Researcher: The target is glutathione S-transferase GST-6.0 from Pseudomonadota: MKLFYKPGACSMAAHILLNEAGAPYLLEKVDTEQGTTETGVSYLTTNPRGYVPALRLDDGAVLTENVAILHWIGEQFPELAPEFNEQPLLRFRQLELLSFLSSELHKAFSPYFSGKTFAEAEQAVIRSRLDAKLGQFNDLLAQGQSYLIADAFSVADAYAFVILNWTNFIGVPLDAWPETKAYVARIAARPSTRKTLQEEGLAA

The starting binder is a nanobody: QVQLVESGGGLVQPGGRLRLSCAASGFTFEGAGMQWYRQSPGTERELVAAIIPLSDRTDYGDSVKGRFTISRDNAKTTVYLEMNSLKPEDTATYYCSAFYANTEYWGRGTQVTVSS

Backbone model:
């Protein structure tokens, strides 16, 4: 398998999960602005929409869309979440969470990465909308859970961590959401996450 | 230990220019959002400029937009603030800040005074 990624982007979720699984894989960095890979190839031949991640499988098939890729990895490596074998509904709770993460929490960060310059009044509205989604996420941890599903690390936690880590990039404190702050630190401390951050050039 | 050390402040005439530097150490610079803030006596600290890691994207306060430019040099682990067309209302202590591992770090600040 080959993961096409951009350092710090949502593609990091798949990178974390491949490290958690101990799976054999290759990495290829993408310059999404130039539409090229680190080997100089046009990325649009791999993914016509130009987004990361893309996952090339061993048979040459290419999966795109982060949620689809993450779900596929969870299905290929069921040892990542063995509790799902005894509770089939948990797979659908995972899809429910991946949908919220993709369509709502991730989307709330999009203005910060759009390349557009915003006036201060617009920045305040954008920040207020982000704060509302961070609050909704924090509520998922309100009962003191360590992880989102069955109190065990799974695919949704990898994606949630990557999105929430963007607060470090944009300088938004998590002090108002202490359960979320602790959660991000917990995921960041996992060996697979530390390895992934190092491989993407975001940690020593 | 995380350290942020500002330099380049001073006294300058209206219409003048200054370049502030913030030398950073003790963390992976490439993974941190970097910002400049300023504070005048009796006011709240305000965001002047921000630069996002792994990107050339920048953001500015309305009062400085078009006059100030933030940039970063990953090889020197330094963030800069180029200040042009300085006005008396730009007089403040300027602070560098870094956001890394869910922790906000601050420098000690450097004074900029714009006066005739």
């Amino acid at each position: 398998m080959k993961l096409f990624y951009k350092p710090g982007a949502c593609s990091m979720a798949a990178h974390i999960l491949l490290n958690e699984a101990g799976a054999p894989y290759l990495l290829e960095k993408v310059d999404t602005e130039q539409g090229t890979t680190e080997t100089g190839v046009s990325y649009l031949t791999t993914n016509p929409r130009g987004y990361v991640p893309a996952l090339r499988l061993d048979d040459g098939a290419v999966l795109t869309e982060n949620v689809a890729i993450l779900h596929w990895i969870g299905e290929q490596f069921p040892e990542l979440a063995p509790e799902f074998n005894e509770q089939p509904l948990l797979r659908f709770r995972q899809l429910e969470l991946l949908s919220f993460l993709s369509s709502e929490l991730h989307k709330a960060f999009s203005p910060y990465f759009s390349g557009k310059t915003f006036a201060e009044a617009e920045q305040a509205v954008i920040r207020s909308r982000l704060d509302a989604k961070l609050g909704q996420f924090n509520d998922l941890l309100a009962q003191g859970q360590s992880y989102l599903i069955a109190d065990a690390f799974s695919v949704a936690d990898a994606y949630a961590f990557v999105i929430l880590n963007w607060t470090n990039f944009i300088g938004v404190p998590l002090d108002a959401w202490p359960e979320t702050k602790a959660y991000v630190a917990r995921i960041a401390a996992r060996p697979s996450t530390r390895k992934t951050l190092q491989e993407e050039g975001l940690a020593a | 230990q995380v350290q942020l050390v500002e330099s380049g402040g001073g006294l300058v005439q209206p219409g003048g220019r200054l370049r502030l530097s913030c030398a950073a150490s003790g963390f992976t610079f490439e993974g941190a959002g970097m910002q400049w803030y300023r504070q005048s006596p009796g006011t709240e600290r305000e965001l002047v400029a921000a630069i996002i890691p792994l990107s050339d994207r920048t953001d500015y306060g309305d009062s400085v937009k078009g006059r100030f430019t933030i940039s970063r040099d990953n090889a020197k682990t330094t963030v800069y603030l180029e200040m042009n067309s300085l006005k008396p209302e730009d007089t403040a202590t300027y602070y560098c800040s870094a956001f890394y591992a869910n922790t906000e770090y601050w420098g000690r600040g450097t004074q900029v005074t714009v006066s005739s």

Where do they meet?

Modeller: Around the target's helical residues Phe113, Asn168, Phe169 and Ile170, the loop from Gly171 to Pro173, and the tail ending in Leu202, Ala203 and Ala204. All three of the binder's CDR loops take part, along with some framework. Numbering is sequential along each chain, with no antibody scheme. Every structure and binding effect here is a prediction from computed interfaces, not a measurement.

Researcher: What does threonine 28 to alanine do, in CDR1?

Modeller: The modelled interaction gets stronger, and this becomes the working design. The binder's Thr28 rests against the target's Ala203 and hydrogen-bonds to the backbone of Ala204. Alanine keeps the first contact and gives up the bond, so the contacts alone don't explain the gain.

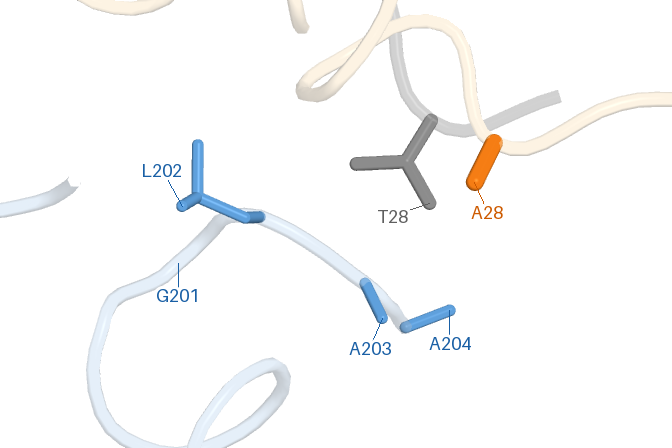
Threonine 28 to alanine beside the target's Ala203 and Ala204, with the old side chain gray, the new one orange and target residues blue. Each close-up shows one of several predicted models, with close polar atoms joined by dashes; some don't hold up in repeat predictions, and the text doesn't count them.

Researcher: And asparagine 102 to histidine, in CDR3?

Modeller: That weakens the modelled interaction, so asparagine stays. In the working design it hydrogen-bonds to the target's Thr167, bonds through its backbone to Asn168, and lies against Leu174 and Lys181. With histidine, the binder has no reliable placement. A ring may be a poor substitute for the compact amide, though the new contacts are unknown.

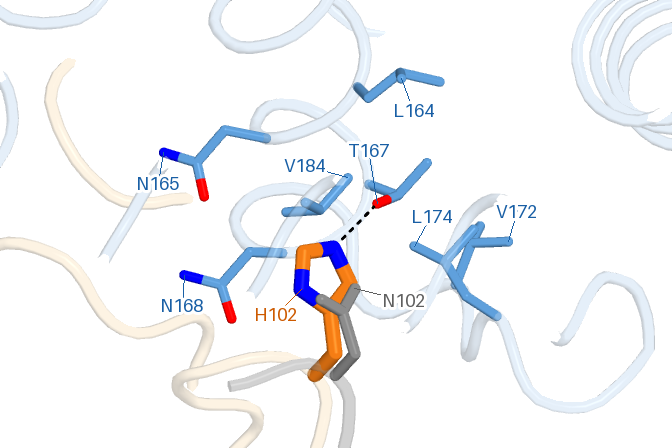
Asparagine 102 to histidine, near the target's Thr167, Asn168 and Leu174.

Researcher: Suppose we combine glycine 31 to glutamate, alanine 32 to tyrosine, isoleucine 52 to leucine and proline 53 to lysine.

Modeller: The modelled interaction is much weaker, and none is kept. In CDR1, Gly31 grazes the target's Phe169 and Leu202, and Ala32 grazes Asn168. In CDR2, Ile52 sits against Phe113, Phe169 and Ile170, and Pro53 against Phe169. The variant's position is uncertain. Added bulk and charge near this hydrophobic surface could be responsible, but no single mutation can be blamed.

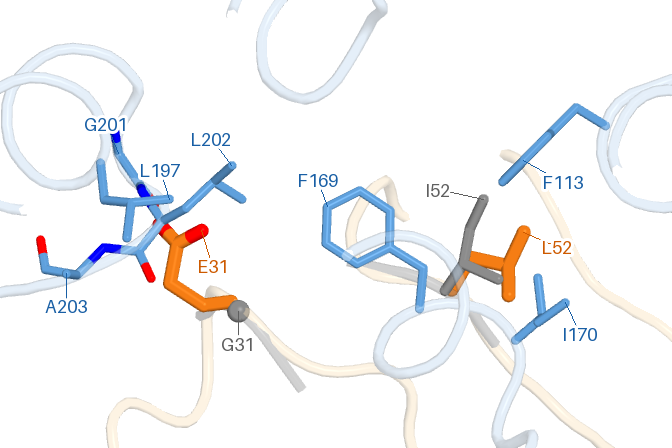
Isoleucine 52 to leucine and glycine 31 to glutamate, laid onto the earlier pose near the target's Phe113, Phe169, Ile170 and Leu202.

Researcher: How about alanine 28 to leucine?

Modeller: A large loss in the modelled interaction, so we keep alanine. It touches the target's Ala203, whereas the leucine design has no trustworthy pose. Since alanine also beats threonine, I infer that a small side chain suits this spot beside the target's tail.

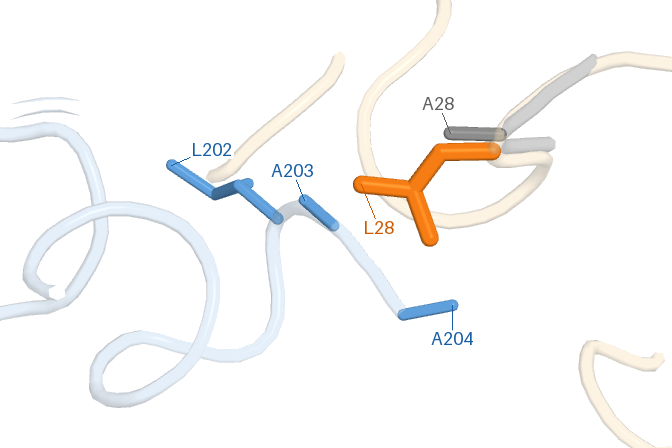
Alanine 28 to leucine, laid onto the earlier pose beside the target's Leu202, Ala203 and Ala204.

Researcher: What about isoleucine 52 to leucine by itself?

Modeller: The modelled interaction gets far weaker, and isoleucine remains. Its fit against the target's Phe113, Phe169 and Ile170 gives way to an uncertain pose. The two side chains are equally large and similarly hydrophobic, so shape is the likely issue: leucine branches one carbon farther out.

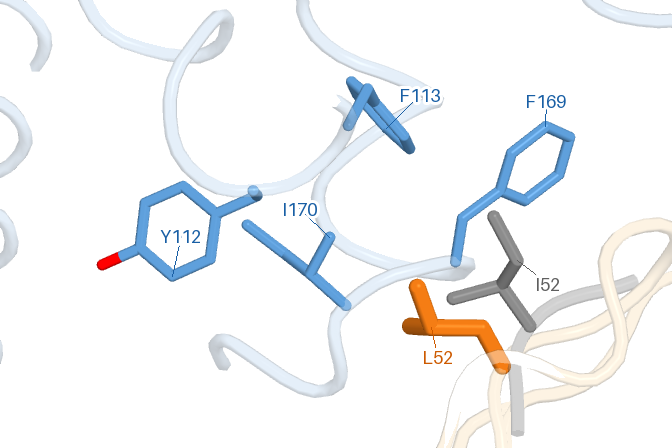
Isoleucine 52 to leucine among the target's Tyr112, Phe113, Phe169 and Ile170.

Researcher: And glycine 31 to phenylalanine?

Modeller: Here the modelled interaction drops sharply, and the working design is unchanged. Glycine only brushes the target's Phe169 and Leu202. Those neighbours could suit an aromatic ring chemically, yet no dependable pose emerges. Perhaps the binder's loops, as they stand, cannot accommodate it.

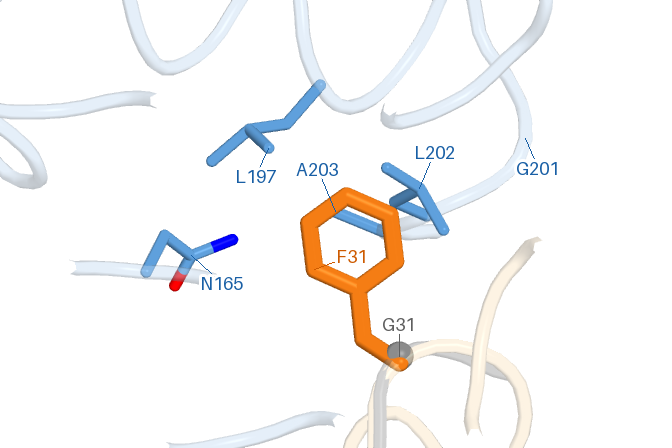
Glycine 31 to phenylalanine, laid onto the earlier pose near the target's Gly201, Leu202 and Ala203.

Researcher: Take glycine 31 to tyrosine, leucine 54 to serine, phenylalanine 99 to serine and asparagine 102 to aspartate together.

Modeller: They make the modelled interaction much weaker and are all dropped. The serines remove hydrophobic side chains: Leu54 lies against the target's Pro7 and Leu202, and Phe99 covers Gly171, Val172 and Pro173. Aspartate puts a charge where Asn102 bonds to Thr167, and tyrosine adds bulk near Phe169. Any of these might hurt, and the binder cannot be placed with confidence.

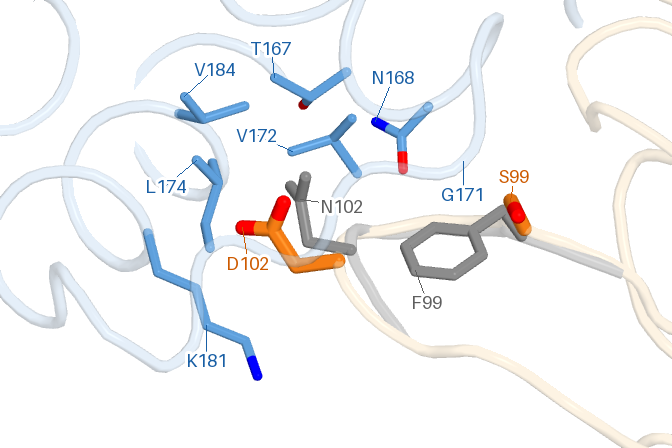
Asparagine 102 to aspartate and phenylalanine 99 to serine, laid onto the earlier pose near the target's Thr167, Asn168, Gly171 and Val172.

Researcher: What happens with asparagine 102 to leucine?

Modeller: The modelled interaction weakens greatly, so Asn102 is retained. Leucine is roughly similar in shape, but its side chain cannot hydrogen-bond to the target's Thr167, and the pose becomes unreliable. Together with the histidine result, that suggests both the amide's size and its polarity matter.

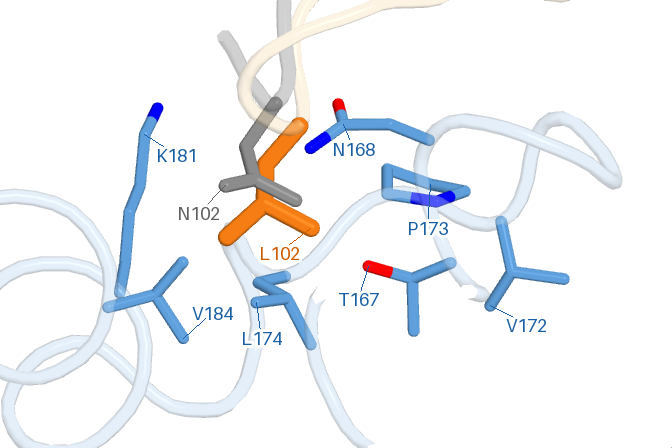
Asparagine 102 to leucine, laid onto the earlier pose near the target's Thr167, Asn168, Leu174 and Lys181.

Researcher: And phenylalanine 99 to leucine, also in CDR3?

Modeller: This makes the modelled interaction much stronger and gives a new working design. Leucine keeps phenylalanine's contacts with the target's Gly171, Val172 and Pro173, and adds Asn168. Elsewhere, the binder's Ala28 gains Leu202, Arg57 trades Gly115 for Tyr112, and Asn102 loses Leu174 and Lys181. The smaller hydrophobic side chain may let the whole binder settle differently.

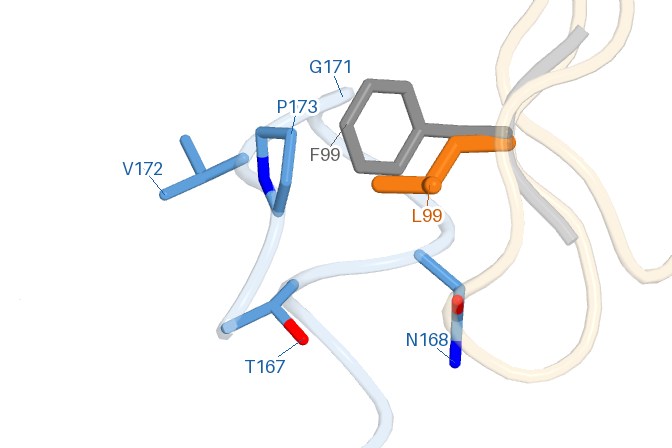
Phenylalanine 99 to leucine beside the target's Asn168, Gly171, Val172 and Pro173.

Researcher: How does isoleucine 52 to glutamine fare?

Modeller: The modelled interaction strengthens, and glutamine is carried forward. Isoleucine by now touches the target's Tyr112, Phe113, Phe169 and Ile170. Glutamine keeps Phe113 and hydrogen-bonds to the backbone of Tyr112, while the binder's Ala28 loses Leu202. Its slender stem probably fits where leucine's fork does not, and its amide finds a polar partner amid hydrophobic side chains.

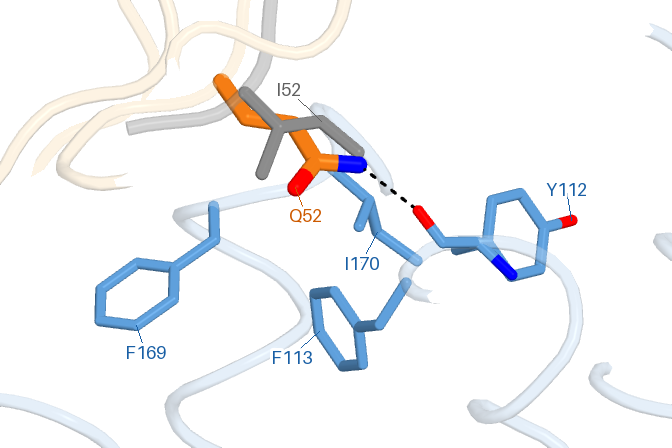
Isoleucine 52 to glutamine, with the target's Tyr112, Phe113, Phe169 and Ile170.

Researcher: What about serine 55 to valine, in CDR2?

Modeller: It leaves the modelled interaction weaker, so serine stays. Serine has no consistent target contact, and valine only skims the target's Lys6. The contacts offer little explanation, although an exposed loop position may simply prefer a polar residue.

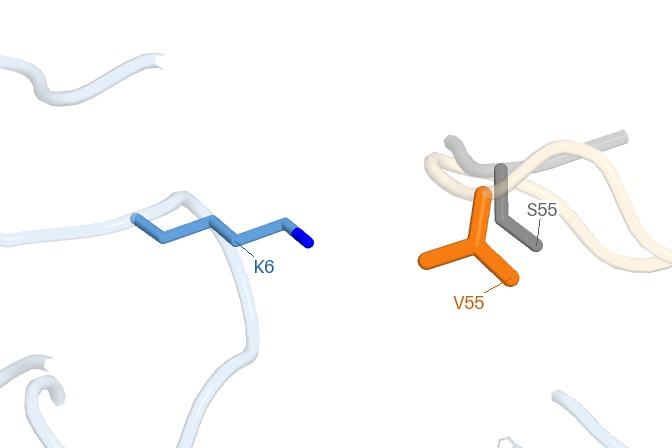
Serine 55 to valine near the target's Lys6.

Researcher: What does glycine 31 to phenylalanine do in the present working design?

Modeller: Again the modelled interaction is far weaker, and the mutation is set aside. Glycine's light contact with the target's Phe169 and Leu202 is replaced by an unresolved pose. Leu99 and Gln52 are apparently not enough to accommodate the ring.

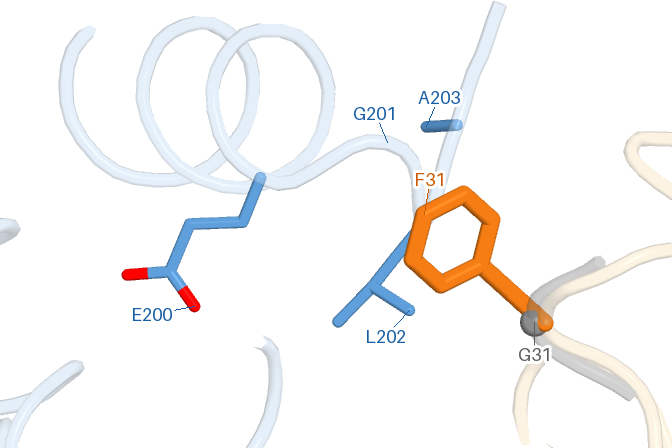
Glycine 31 to phenylalanine, laid onto the earlier pose near the target's Glu200, Gly201, Leu202 and Ala203.

Researcher: And glycine 33 to alanine, in CDR1?

Modeller: The modelled interaction gets weaker, so this design is not adopted. Gly33 makes a backbone-to-backbone hydrogen bond with the target's Asn168. Alanine loses it and leans on Phe169 instead. The binder's Arg57 gains a bond to the Tyr112 backbone, while Leu54 loses Pro7. In this setting, the added methyl may nudge the backbones out of alignment.

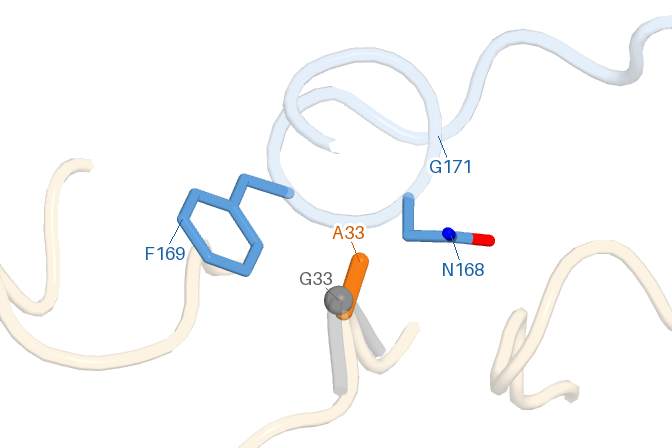
Glycine 33 to alanine beside the target's Asn168, Phe169 and Gly171.

Researcher: What follows from glutamate 104 to arginine, in CDR3?

Modeller: A stronger modelled interaction, and Arg104 joins the working design. Glutamate lies against the target's Pro173, with its negative charge close to Asp175. Arginine removes that like-charge pairing and hydrogen-bonds to the backbone of Gly171. Either effect could account for the gain.

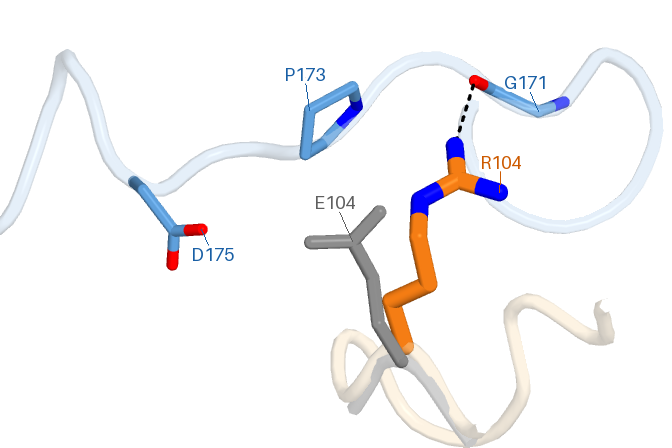
Glutamate 104 to arginine near the target's Gly171, Pro173 and Asp175.

Researcher: Consider glycine 31 to phenylalanine, glycine 33 to alanine, proline 53 to alanine and threonine 103 to glutamate in one design.

Modeller: The modelled interaction gets stronger, and all four are kept. Where glycine made only glancing contact, Phe31 nestles against the target's Pro7, Phe169, Gly201 and Leu202. Ala33 preserves the backbone bond to Asn168. Ala53 still touches Phe169 and adds a backbone hydrogen bond with it. Thr103 had no steady partner, but Glu103 forms a salt bridge with Lys181.

Elsewhere, the binder's Lys65 pairs with Glu120, Ala101 bonds through its backbone to Asn168, and Ala28 moves from Ala203 to Leu202. Gln52 loses Phe113, and Leu54 loses Pro7.

Researcher: Why would Phe31 and Ala33 be acceptable now?

Modeller: Context, presumably. Replacing proline frees a backbone NH and may make room around Phe169. But Ala53 and Glu103 are never tested alone, and Arg104 is also new since those earlier designs, so no single mutation earns the credit.

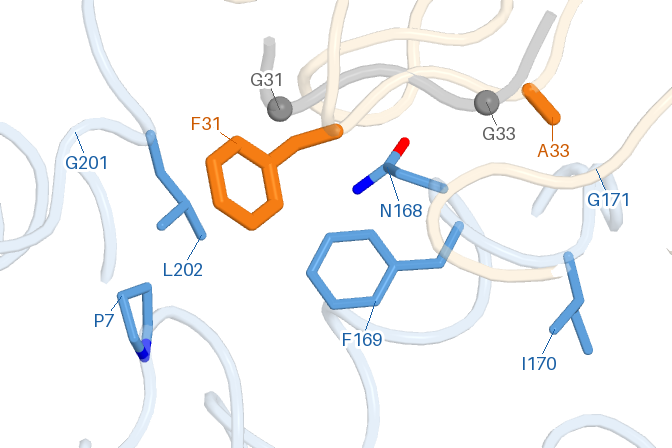
Glycine 31 to phenylalanine and glycine 33 to alanine, with the target's Pro7, Asn168, Phe169, Gly201 and Leu202.

Researcher: And alanine 33 to glutamine?

Modeller: The modelled interaction falls steeply, so alanine stays. Ala33 holds its backbone against that of the target's Asn168, while the glutamine design finds no convincing pose. Such a close approach probably leaves little room for a long side chain.

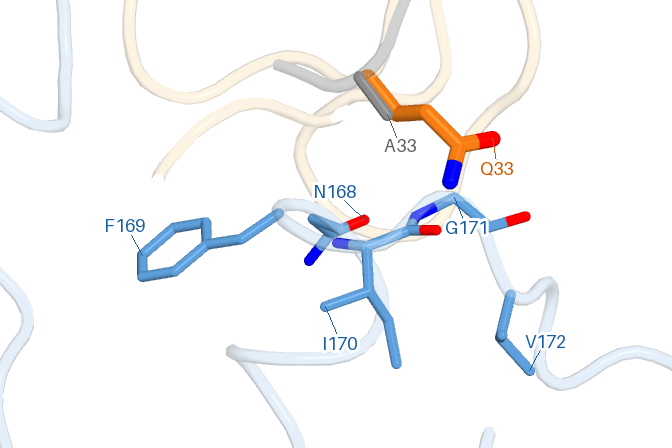
Alanine 33 to glutamine, laid onto the earlier pose near the target's Asn168, Phe169 and Ile170.

Researcher: Which design comes out best overall?

Modeller: The one carrying Ala28, Phe31, Ala33, Gln52, Ala53, Leu99, Glu103 and Arg104. Its modelled interaction is far stronger than the starting design's, and its interface is predicted with confidence.

Its sequence is: QVQLVESGGGLVQPGGRLRLSCAASGFAFEFAAMQWYRQSPGTERELVAAIQALSDRTDYGDSVKGRFTISRDNAKTTVYLEMNSLKPEDTATYYCSALYANERYWGRGTQVTVSS

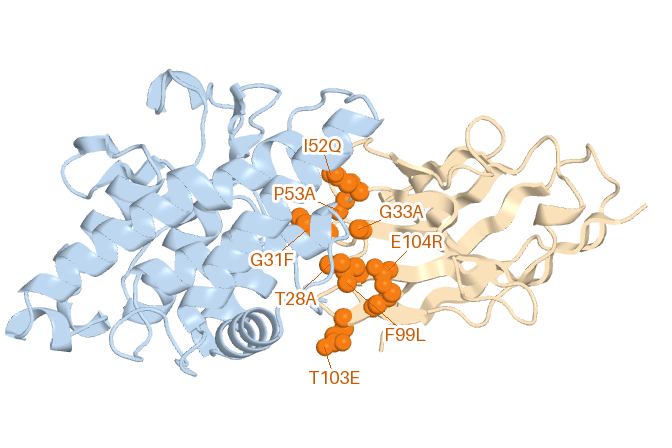
The final complex, with the target pale blue, the binder pale orange and side chains that differ from the start as orange spheres.

Researcher: So what does this target want from a binder?

Modeller: The predictions favor a close polar fit around the target's Thr167, Asn168 and Phe169, with backbone hydrogen bonds from binder positions 33, 53, 101 and 102, and asparagine's amide at 102. Around that, they favor leucine at 99 against Gly171 to Pro173, glutamine at 52 reaching the Tyr112 backbone, and a small residue at 28. Phenylalanine at 31 fills the patch by Phe169 and Leu202, but is favored only in the design that also has Ala33, Ala53, Glu103 and Arg104.

Complementary charges appear useful: the binder's Glu103 meets Lys181, Lys65 meets Glu120, and arginine at 104 avoids a negative charge beside Asp175. The predictions disfavor leucine at 28 or 52, glutamine at 33, valine at 55, histidine or leucine at 102, and introducing Phe31 or Ala33 alone.